Engineer: The target is a bacterial DUF3467 domain-containing protein.

Target sequence: MTTRQNQQDESAAWDLYADQFMVTITPFGANLSFAVREAHPGGVGRAPQARHLGTIRVSQEHLKVMVAILLRQIKQYERQAGVSAPVSLEVLNQLGISPEDWEQLWK

Starting minibinder: GPAGVRSYVVAVLGDDYFIIYAFISEDAESGFAFAFSVIEELKEQAEEEAEEAEETGDEAFKRKAEAFKEGIEALEKRVRELKEEVEEEENQ

The two are predicted to dock like this:
């Protein structure tokens, strides 16, 4: 049986790398789940696997504010630094986002 | 490595308040394993909420906990259907 550990109360804040993300909106709030892809776990010919790192629960209102803050900060950084990280059409198609909707989001 | 990044968006549009967006990279098997791990975590939360609802006796809370369980079942079914669809496409 896997026991969830509350490491936030005892020693140090988490310092994790993640490259996969899921959000679940539930009747009780919102769950932000993270994973990291593990390259070949020591076996020849084994497919990469994802290791579920954990889930953070927030209210739906908190999530809405988080999204606004993230969007604002990224836009400000790109404007001030004079850079923009383009996202390929292939990625947008896989996400089901039209180029027009993408442009409106980041305007 | 394989060309590009693949994403599988899993959207569950239940009659309730249950929506999931998943970003699944080039390895569908690991992405679905992640999704099922999240589903198991949701089931654990649902048991906790159901126990709390029984203790309070609050009828609205009980209905909320029941809706949550039903949403999780719908989510699991949709993820399995998507997995089967992806596997059939790969076996052509």
């Amino acid at each position: 049986m896997t026991t969830r550990q509350n490491q936030q109360d005892e020693s140090a804040a988490w310092d994790l790398y993640a490259d996969q993300f899921m959000v679940t909106i539930t009747p009780f709030g919102a769950n932000l789940s993270f994973a990291v892809r593990e390259a070949h776990p020591g076996g020849v010919g084994r497919a990469p696997q994802a290791r579920h790192l954990g889930t953070i629960r927030v209210s739906q209102e908190h999530l809405k504010v988080m999204v606004a803050i993230l969007l604002r900060q990224i836009k400000q950084y790109e404007r001030q630094a004079g850079v923009s990280a383009p996202v390929s059409l292939e990625v947008l198609n896989q996400l089901g986002i039209s180029p027009e909707d993408w442009e409106q989001l980041w305007k | 490595g394989p060309a590009g990044v693949r994403s599988y968006v899993v959207a569950v549009l239940g009659d309730d308040y249950f929506i999931i967006y998943a970003f699944i990279s080039e390895d569908a098997e690991s992405g679905f394993a992640f999704a099922f791990s999240v589903i198991e975590e949701l089931k654990e939360q649902a048991e906790e909420e159901a126990e709390e609802a029984e203790e309070t006796g609050d009828e609205a809370f009980k209905r909320k906990a029941e809706a949550f369980k039903e949403g999780i079942e719908a989510l699991e079914k949709r993820v399995r259907e998507l997995k089967e669809e992806v596997e059939e496409e790969e076996n052509q």

Analyst: Every structure and binding effect here comes from prediction, not measurement.

Engineer: Can I order F18Y, F34M, E41Y and K64M in the binder without worrying about losing binding?

Analyst: No, binding is predicted to drop. In the starting design, the binder's F34 lies across the target's Q20–M22, S33–A35 and H52. Its F18 touches target T24 and I25, while E41 and K64 hydrogen-bond to target T55 and the P27 backbone. Methionine lacks a broad ring at 34 and a charged tip at 64, but the variant has no reliable placement, so the cause is uncertain.

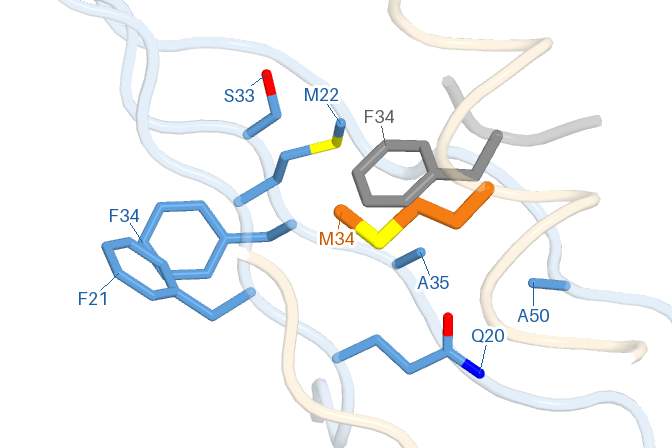
F34M is shown with target Q20–M22, S33–A35 and A50, with the old side chain gray, the new one orange and target residues blue. Throughout, dashed lines are the polar contacts of just the one model drawn; only those that persist from model to model count as bonds in the text.

Engineer: How do E49Y and F68T alter the way the binder recognises the target?

Analyst: Predicted recognition worsens sharply. Binder E49 and F68 both meet the target's loop residue F28, and F68 also covers T26 and P27. No dependable complex emerges. Threonine may be too small to cover that loop, though the tyrosine could also be responsible.

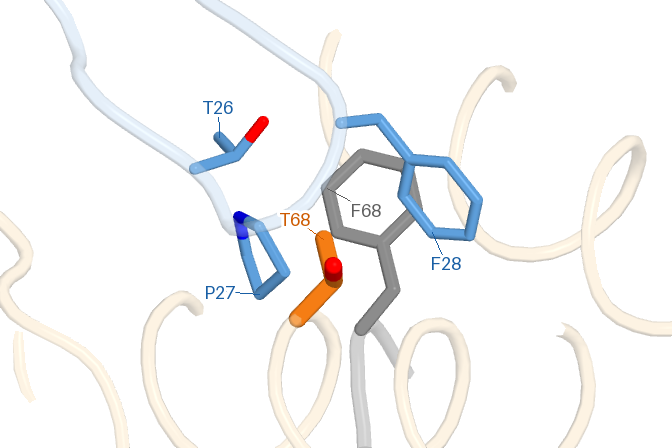
F68T is shown with target T26, P27 and F28.

Engineer: Would E26K with A65W be considered affinity-maturing?

Analyst: No, predicted affinity erodes badly. Binder E26 only grazes target R37, and A65 grazes target F28. The variant's position is unresolved, but lysine could repel the arginine, and tryptophan could crowd the loop.

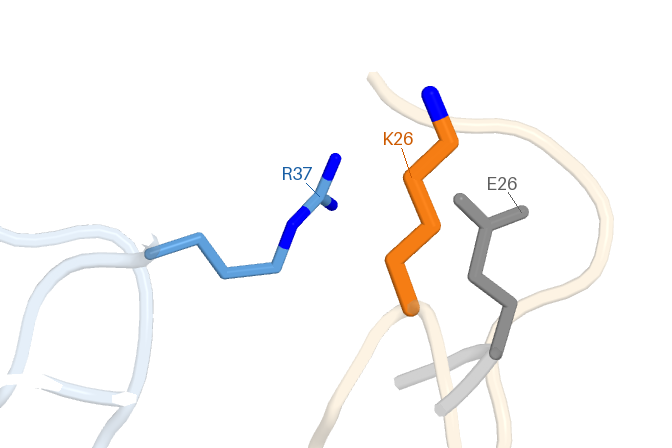
E26K is shown with target R37.

Engineer: With S25V, E41S, Q45M and E49R, does the binder become less sticky toward the target?

Analyst: Yes, far less sticky, by prediction. Binder S25, E41 and Q45 hydrogen-bond to target R37, T55 and N31, respectively. Valine and methionine cannot replace such bonds, and serine may not reach. Arginine at 49, beside target F28, also brings positive charge toward the region of target R57. These remain possibilities, since the binder finds no convincing placement.

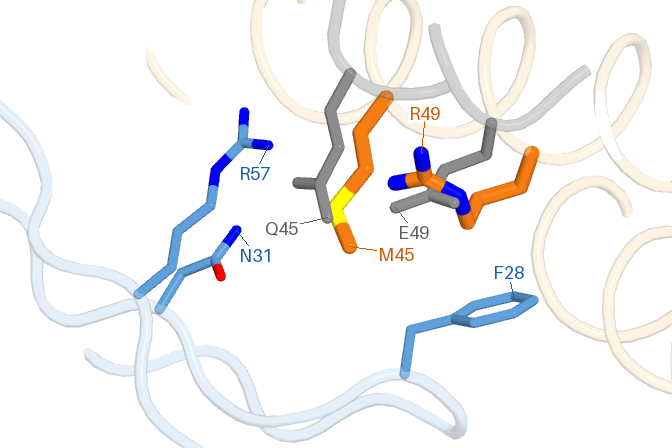
Q45M and E49R are shown with target F28, N31 and R57.

Engineer: Can I order F18L, F34P, K64R and F68L without losing binding?

Analyst: No, binding is expected to fall steeply. The variant removes the binder's rings against the target's strands and loop, and changes the lysine bonded to target P27. Proline at 34 could also disrupt the binder's first helix. With no trustworthy complex, I cannot separate these effects.

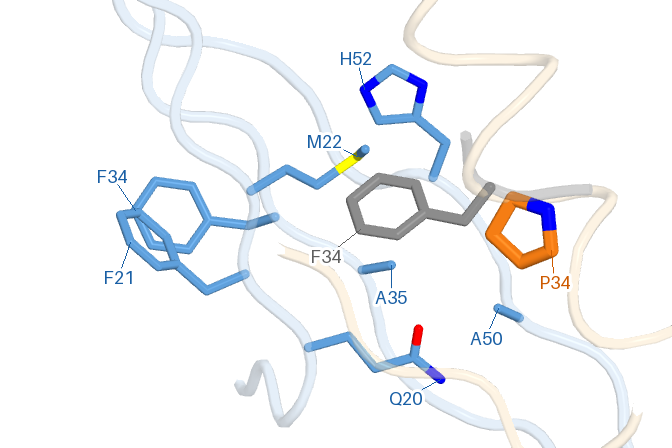
F34P, laid onto the earlier design's pose, is shown with target Q20–M22, F34, A35, A50 and H52.

Engineer: How do A3K, Y21A, S30T and A33Q alter recognition?

Analyst: Predicted recognition improves, and this becomes the working design. Binder Y21 only skimmed target F21–V23, whereas alanine nestles against target T24. Binder I20 and A22 gain backbone hydrogen bonds to target I25 and V23, so losing the bulky ring may let the strands pair.

On the binder's first helix, S30 touched target Q49 and A50. Threonine touches P48 and Q49 and hydrogen-bonds to Q20. Binder Q33 reaches the target's A50 backbone, where alanine had no steady contact. Position 3 has none before or after. No single edit can take the credit.

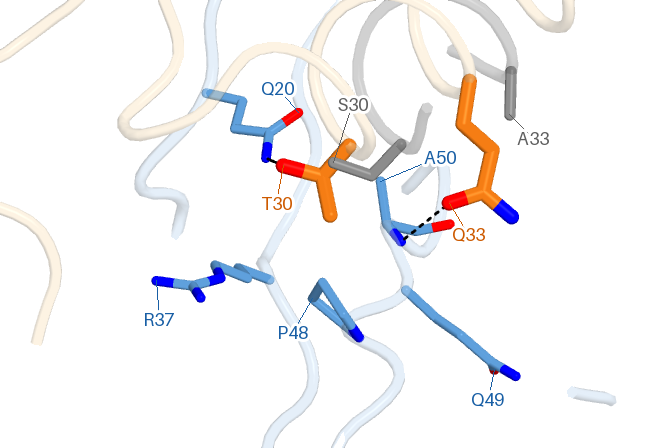
S30T and A33Q are shown with target Q20, R37, P48, Q49 and A50.

Engineer: Would F18W, E26Y, V38Y and E49W mature affinity?

Analyst: No, computed affinity falls far below the working design's. There, binder E26 forms a salt bridge with target R37, V38 rests on target M22, and F18 and E49 flank the target's T26–F28 loop. Tyrosine at 26 forfeits the charge pairing, and the larger rings may not fit, though the variant's placement is too uncertain to tell.

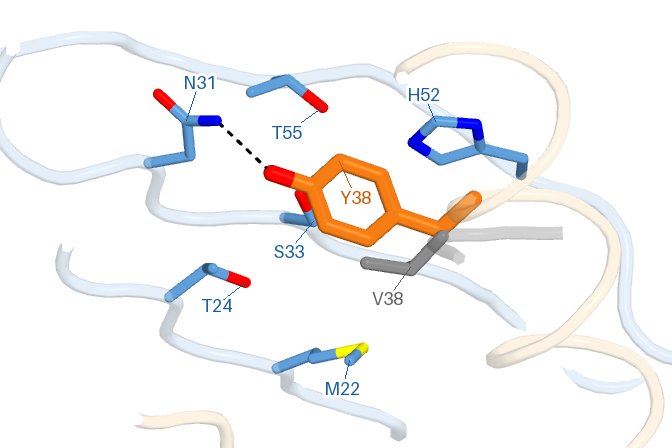
V38Y is shown with target M22, T24, N31, S33, H52 and T55.

Engineer: Does R6H with E41H make the binder less sticky?

Analyst: Yes, it is predicted to be less sticky. Binder position 6 just brushes target Q94 either way. On the first helix, histidine keeps E41's contact with target H52 but loses the contact and hydrogen bond with T55. That suggests glutamate's reach and acceptor oxygens suit this spot.

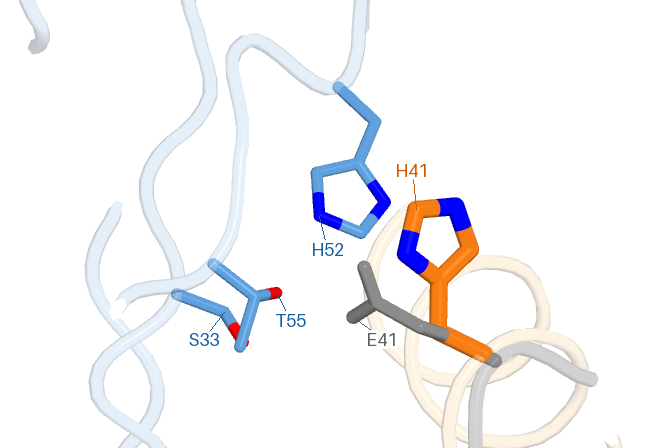
E41H is shown with target S33, H52 and T55.

Engineer: Can I order F18Y, D27N, E29L and Q45E without losing binding?

Analyst: No, predicted binding drops. Binder E45 keeps glutamine's hydrogen bond to target N31 and gains a salt bridge to R57, but binder E48 loses its own bridge to that arginine. Neutral N27 gives up the bridge to target R37. Binder Y18 sits more loosely than phenylalanine against target T26 and P27, and L29 only brushes target A47 and P48. The new charge pair seems merely to replace another, leaving the losses uncompensated.

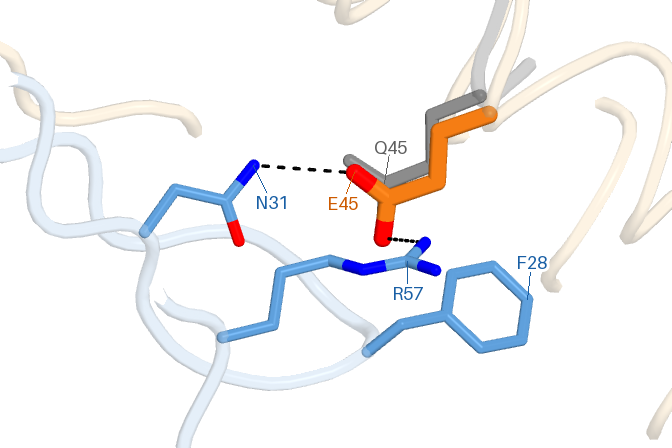
Q45E is shown with target F28, N31 and R57.

Engineer: How do S7A and Q33A alter recognition?

Analyst: Predicted recognition is about unchanged, so the working design stays. On the binder's first strand, A7 keeps serine's contact with target L95 and its bond to Q94, which uses the binder backbone and needs no hydroxyl. Binder A33 loses the bond to target A50, and T30 loses its bond to target Q20, while E41 gains one to target H52. The lost bonds appear dispensable or offset.

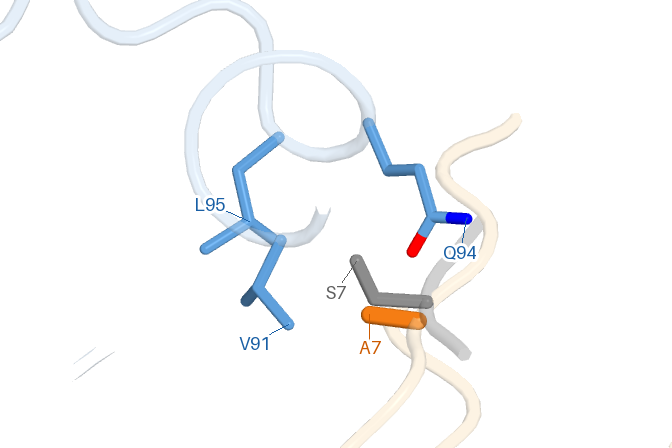
S7A is shown with target V91, Q94 and L95.

Engineer: Would F34V with K64Y mature affinity?

Analyst: No, it erodes predicted affinity. Of the broad patch under binder F34, valine reaches only target A35. On the binder's second helix, tyrosine still touches target F28 but loses lysine's contact and hydrogen bond with P27. Binder S7 also loses its bond to target Q94. Both the wide ring and the lysine's donor tip plausibly matter.

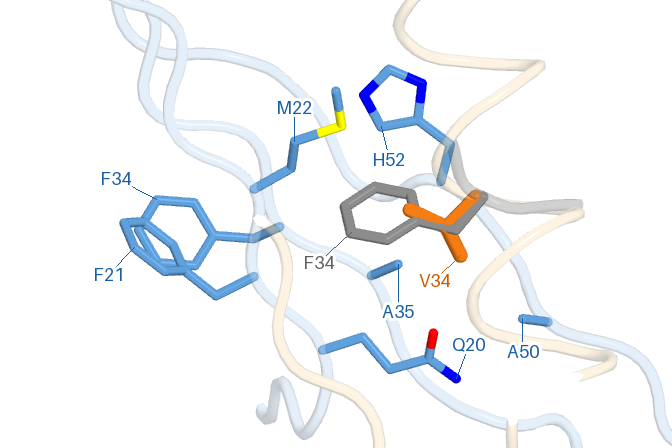
F34V is shown with target Q20–M22, F34, A35, A50 and H52.

Engineer: Does S7A with I24T make the binder less sticky?

Analyst: No, it is predicted to be stickier, and it becomes the working design. Binder A7 again preserves the contacts with target Q94 and L95. On the second strand, T24 keeps isoleucine's backbone pairing with target F21, and threonine is likewise branched and suited to strands. Binder F34 loses contact with target H52. The contacts do not explain the gain, and I24T is not tested alone.

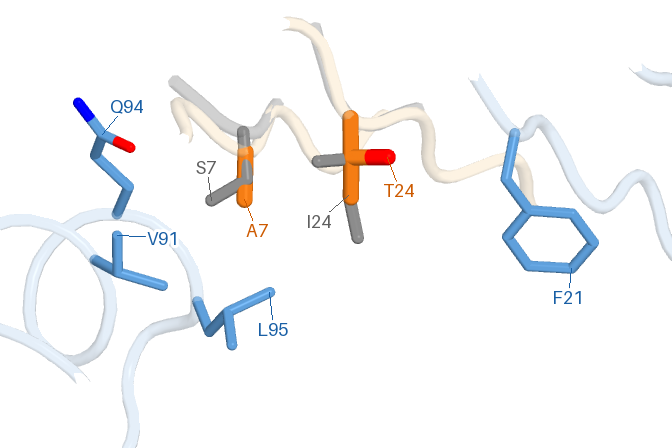
S7A and I24T are shown with target F21, V91, Q94 and L95.

Engineer: Can I order A7L, Q33E, L42F and E49M without losing binding?

Analyst: No, a large drop is predicted. Binder L7 still touches target L95, but its backbone bond to Q94 disappears and binder V9 leaves L95, perhaps because leucine props the surfaces apart. Binder E33 loses glutamine's bond to the target's A50 backbone, and S25 loses its hold on target Q20. Binder F42 adds target N31 to leucine's contact with T24, and M49 stays against target F28, apparently without making up for the losses.

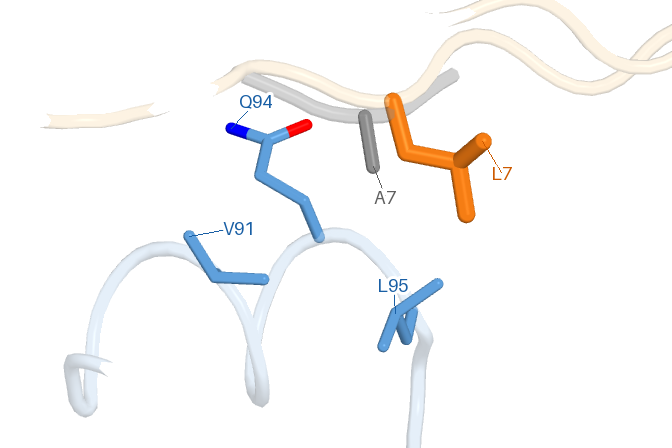
A7L is shown with target V91, Q94 and L95.

Engineer: How do A21I and E41P alter recognition?

Analyst: Recognition is predicted to be much worse. Binder A21 sits against target T24 amid the paired strands, where isoleucine may be too bulky. Proline cannot make E41's hydrogen bond to target T55 and may kink the helix. No reliable complex is available to distinguish these explanations.

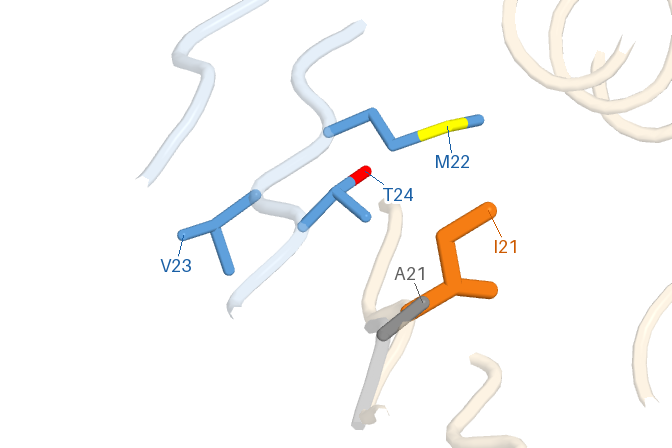
A21I is shown with target M22, V23 and T24.

Engineer: Would F18P with E26Q mature affinity?

Analyst: Yes, predicted affinity matures, and both edits enter the working design. Binder Q26 gives up the salt bridge with target R37 but stays against it and hydrogen-bonds to target D19. An amide can donate to that acid, which glutamate would tend to repel. Binder P18, like the phenylalanine, only skims target I25–P27, though it may stiffen its own loop. Binder Y17 gains contact with target P27, and T24 adds a hydrogen bond to the target's F21 backbone. Either edit could contribute.

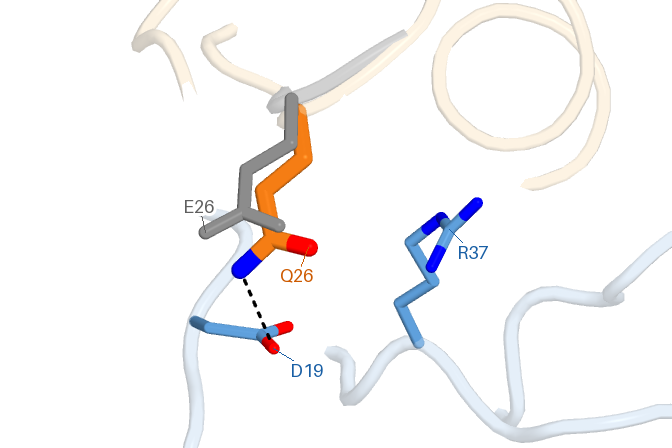
E26Q is shown with target D19 and R37.

Engineer: Does E49D with F61H make the binder less sticky?

Analyst: Yes, much less sticky in the prediction. Binder D49 still meets target F28, but H61 loses phenylalanine's contact with it. Binder F68 also leaves target P27, and E48 loses its bridge to target R57. A smaller, more polar ring probably covers F28 poorly, although the shorter acid may share the blame.

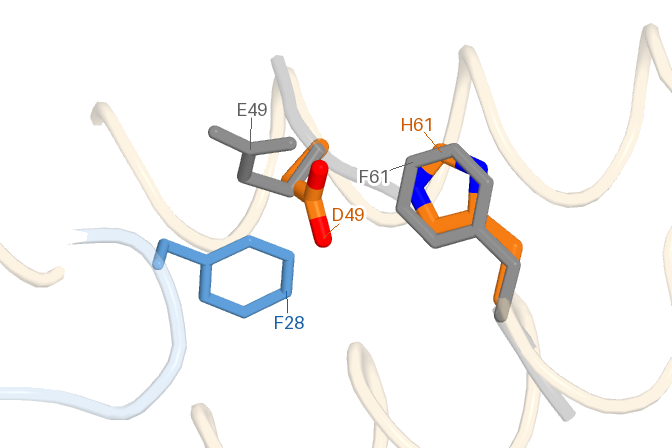
E49D and F61H are shown with target F28.

Engineer: Which design comes out best overall?

Analyst: The one carrying A3K, S7A, F18P, Y21A, I24T, E26Q, S30T and A33Q. It is predicted to bind far better than the start, with a confidently modelled interface.

Final sequence: GPKGVRAYVVAVLGDDYPIIAAFTSQDAETGFQFAFSVIEELKEQAEEEAEEAEETGDEAFKRKAEAFKEGIEALEKRVRELKEEVEEEENQ

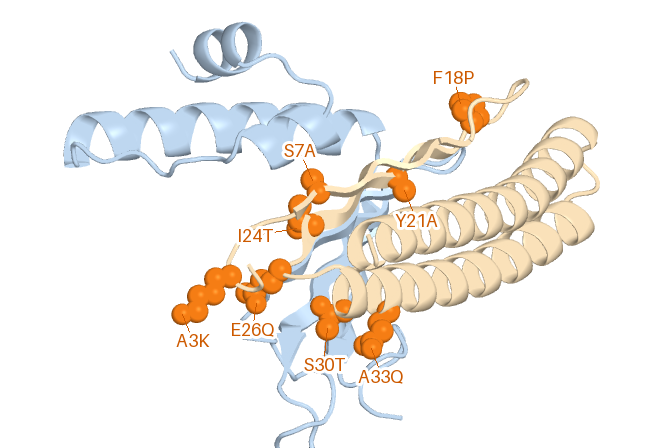
The whole final complex is shown with the target pale blue, the binder pale orange and side chains that differ from the start as orange spheres.

Engineer: What does this target want from a binder?

Analyst: The predictions favor a strand at binder positions 20–24 that pairs with target F21, V23 and I25, with small alanine at 21. They favor a broad ring at binder 34 over the target's strands, and modest hydrophobic side chains at 7 and 9 against target L95. The target's P27–F28 loop suits phenylalanines at binder 61 and 68, with K64 bonding to its backbone.

Around these, the preferred polar partners are binder Q26 for target D19, S25 and T30 for Q20, E41 for H52 and T55, and Q45 for N31. The binder's acidic D27 and E48 pair with target R37 and R57.

The predictions argue against shrinking the rings at binder 34, 61 and 68, adding bulk at 7, 21 or 38, putting proline in the first helix, or placing positive charge near the target's arginines. Because every variant combines edits, these preferences remain inferences.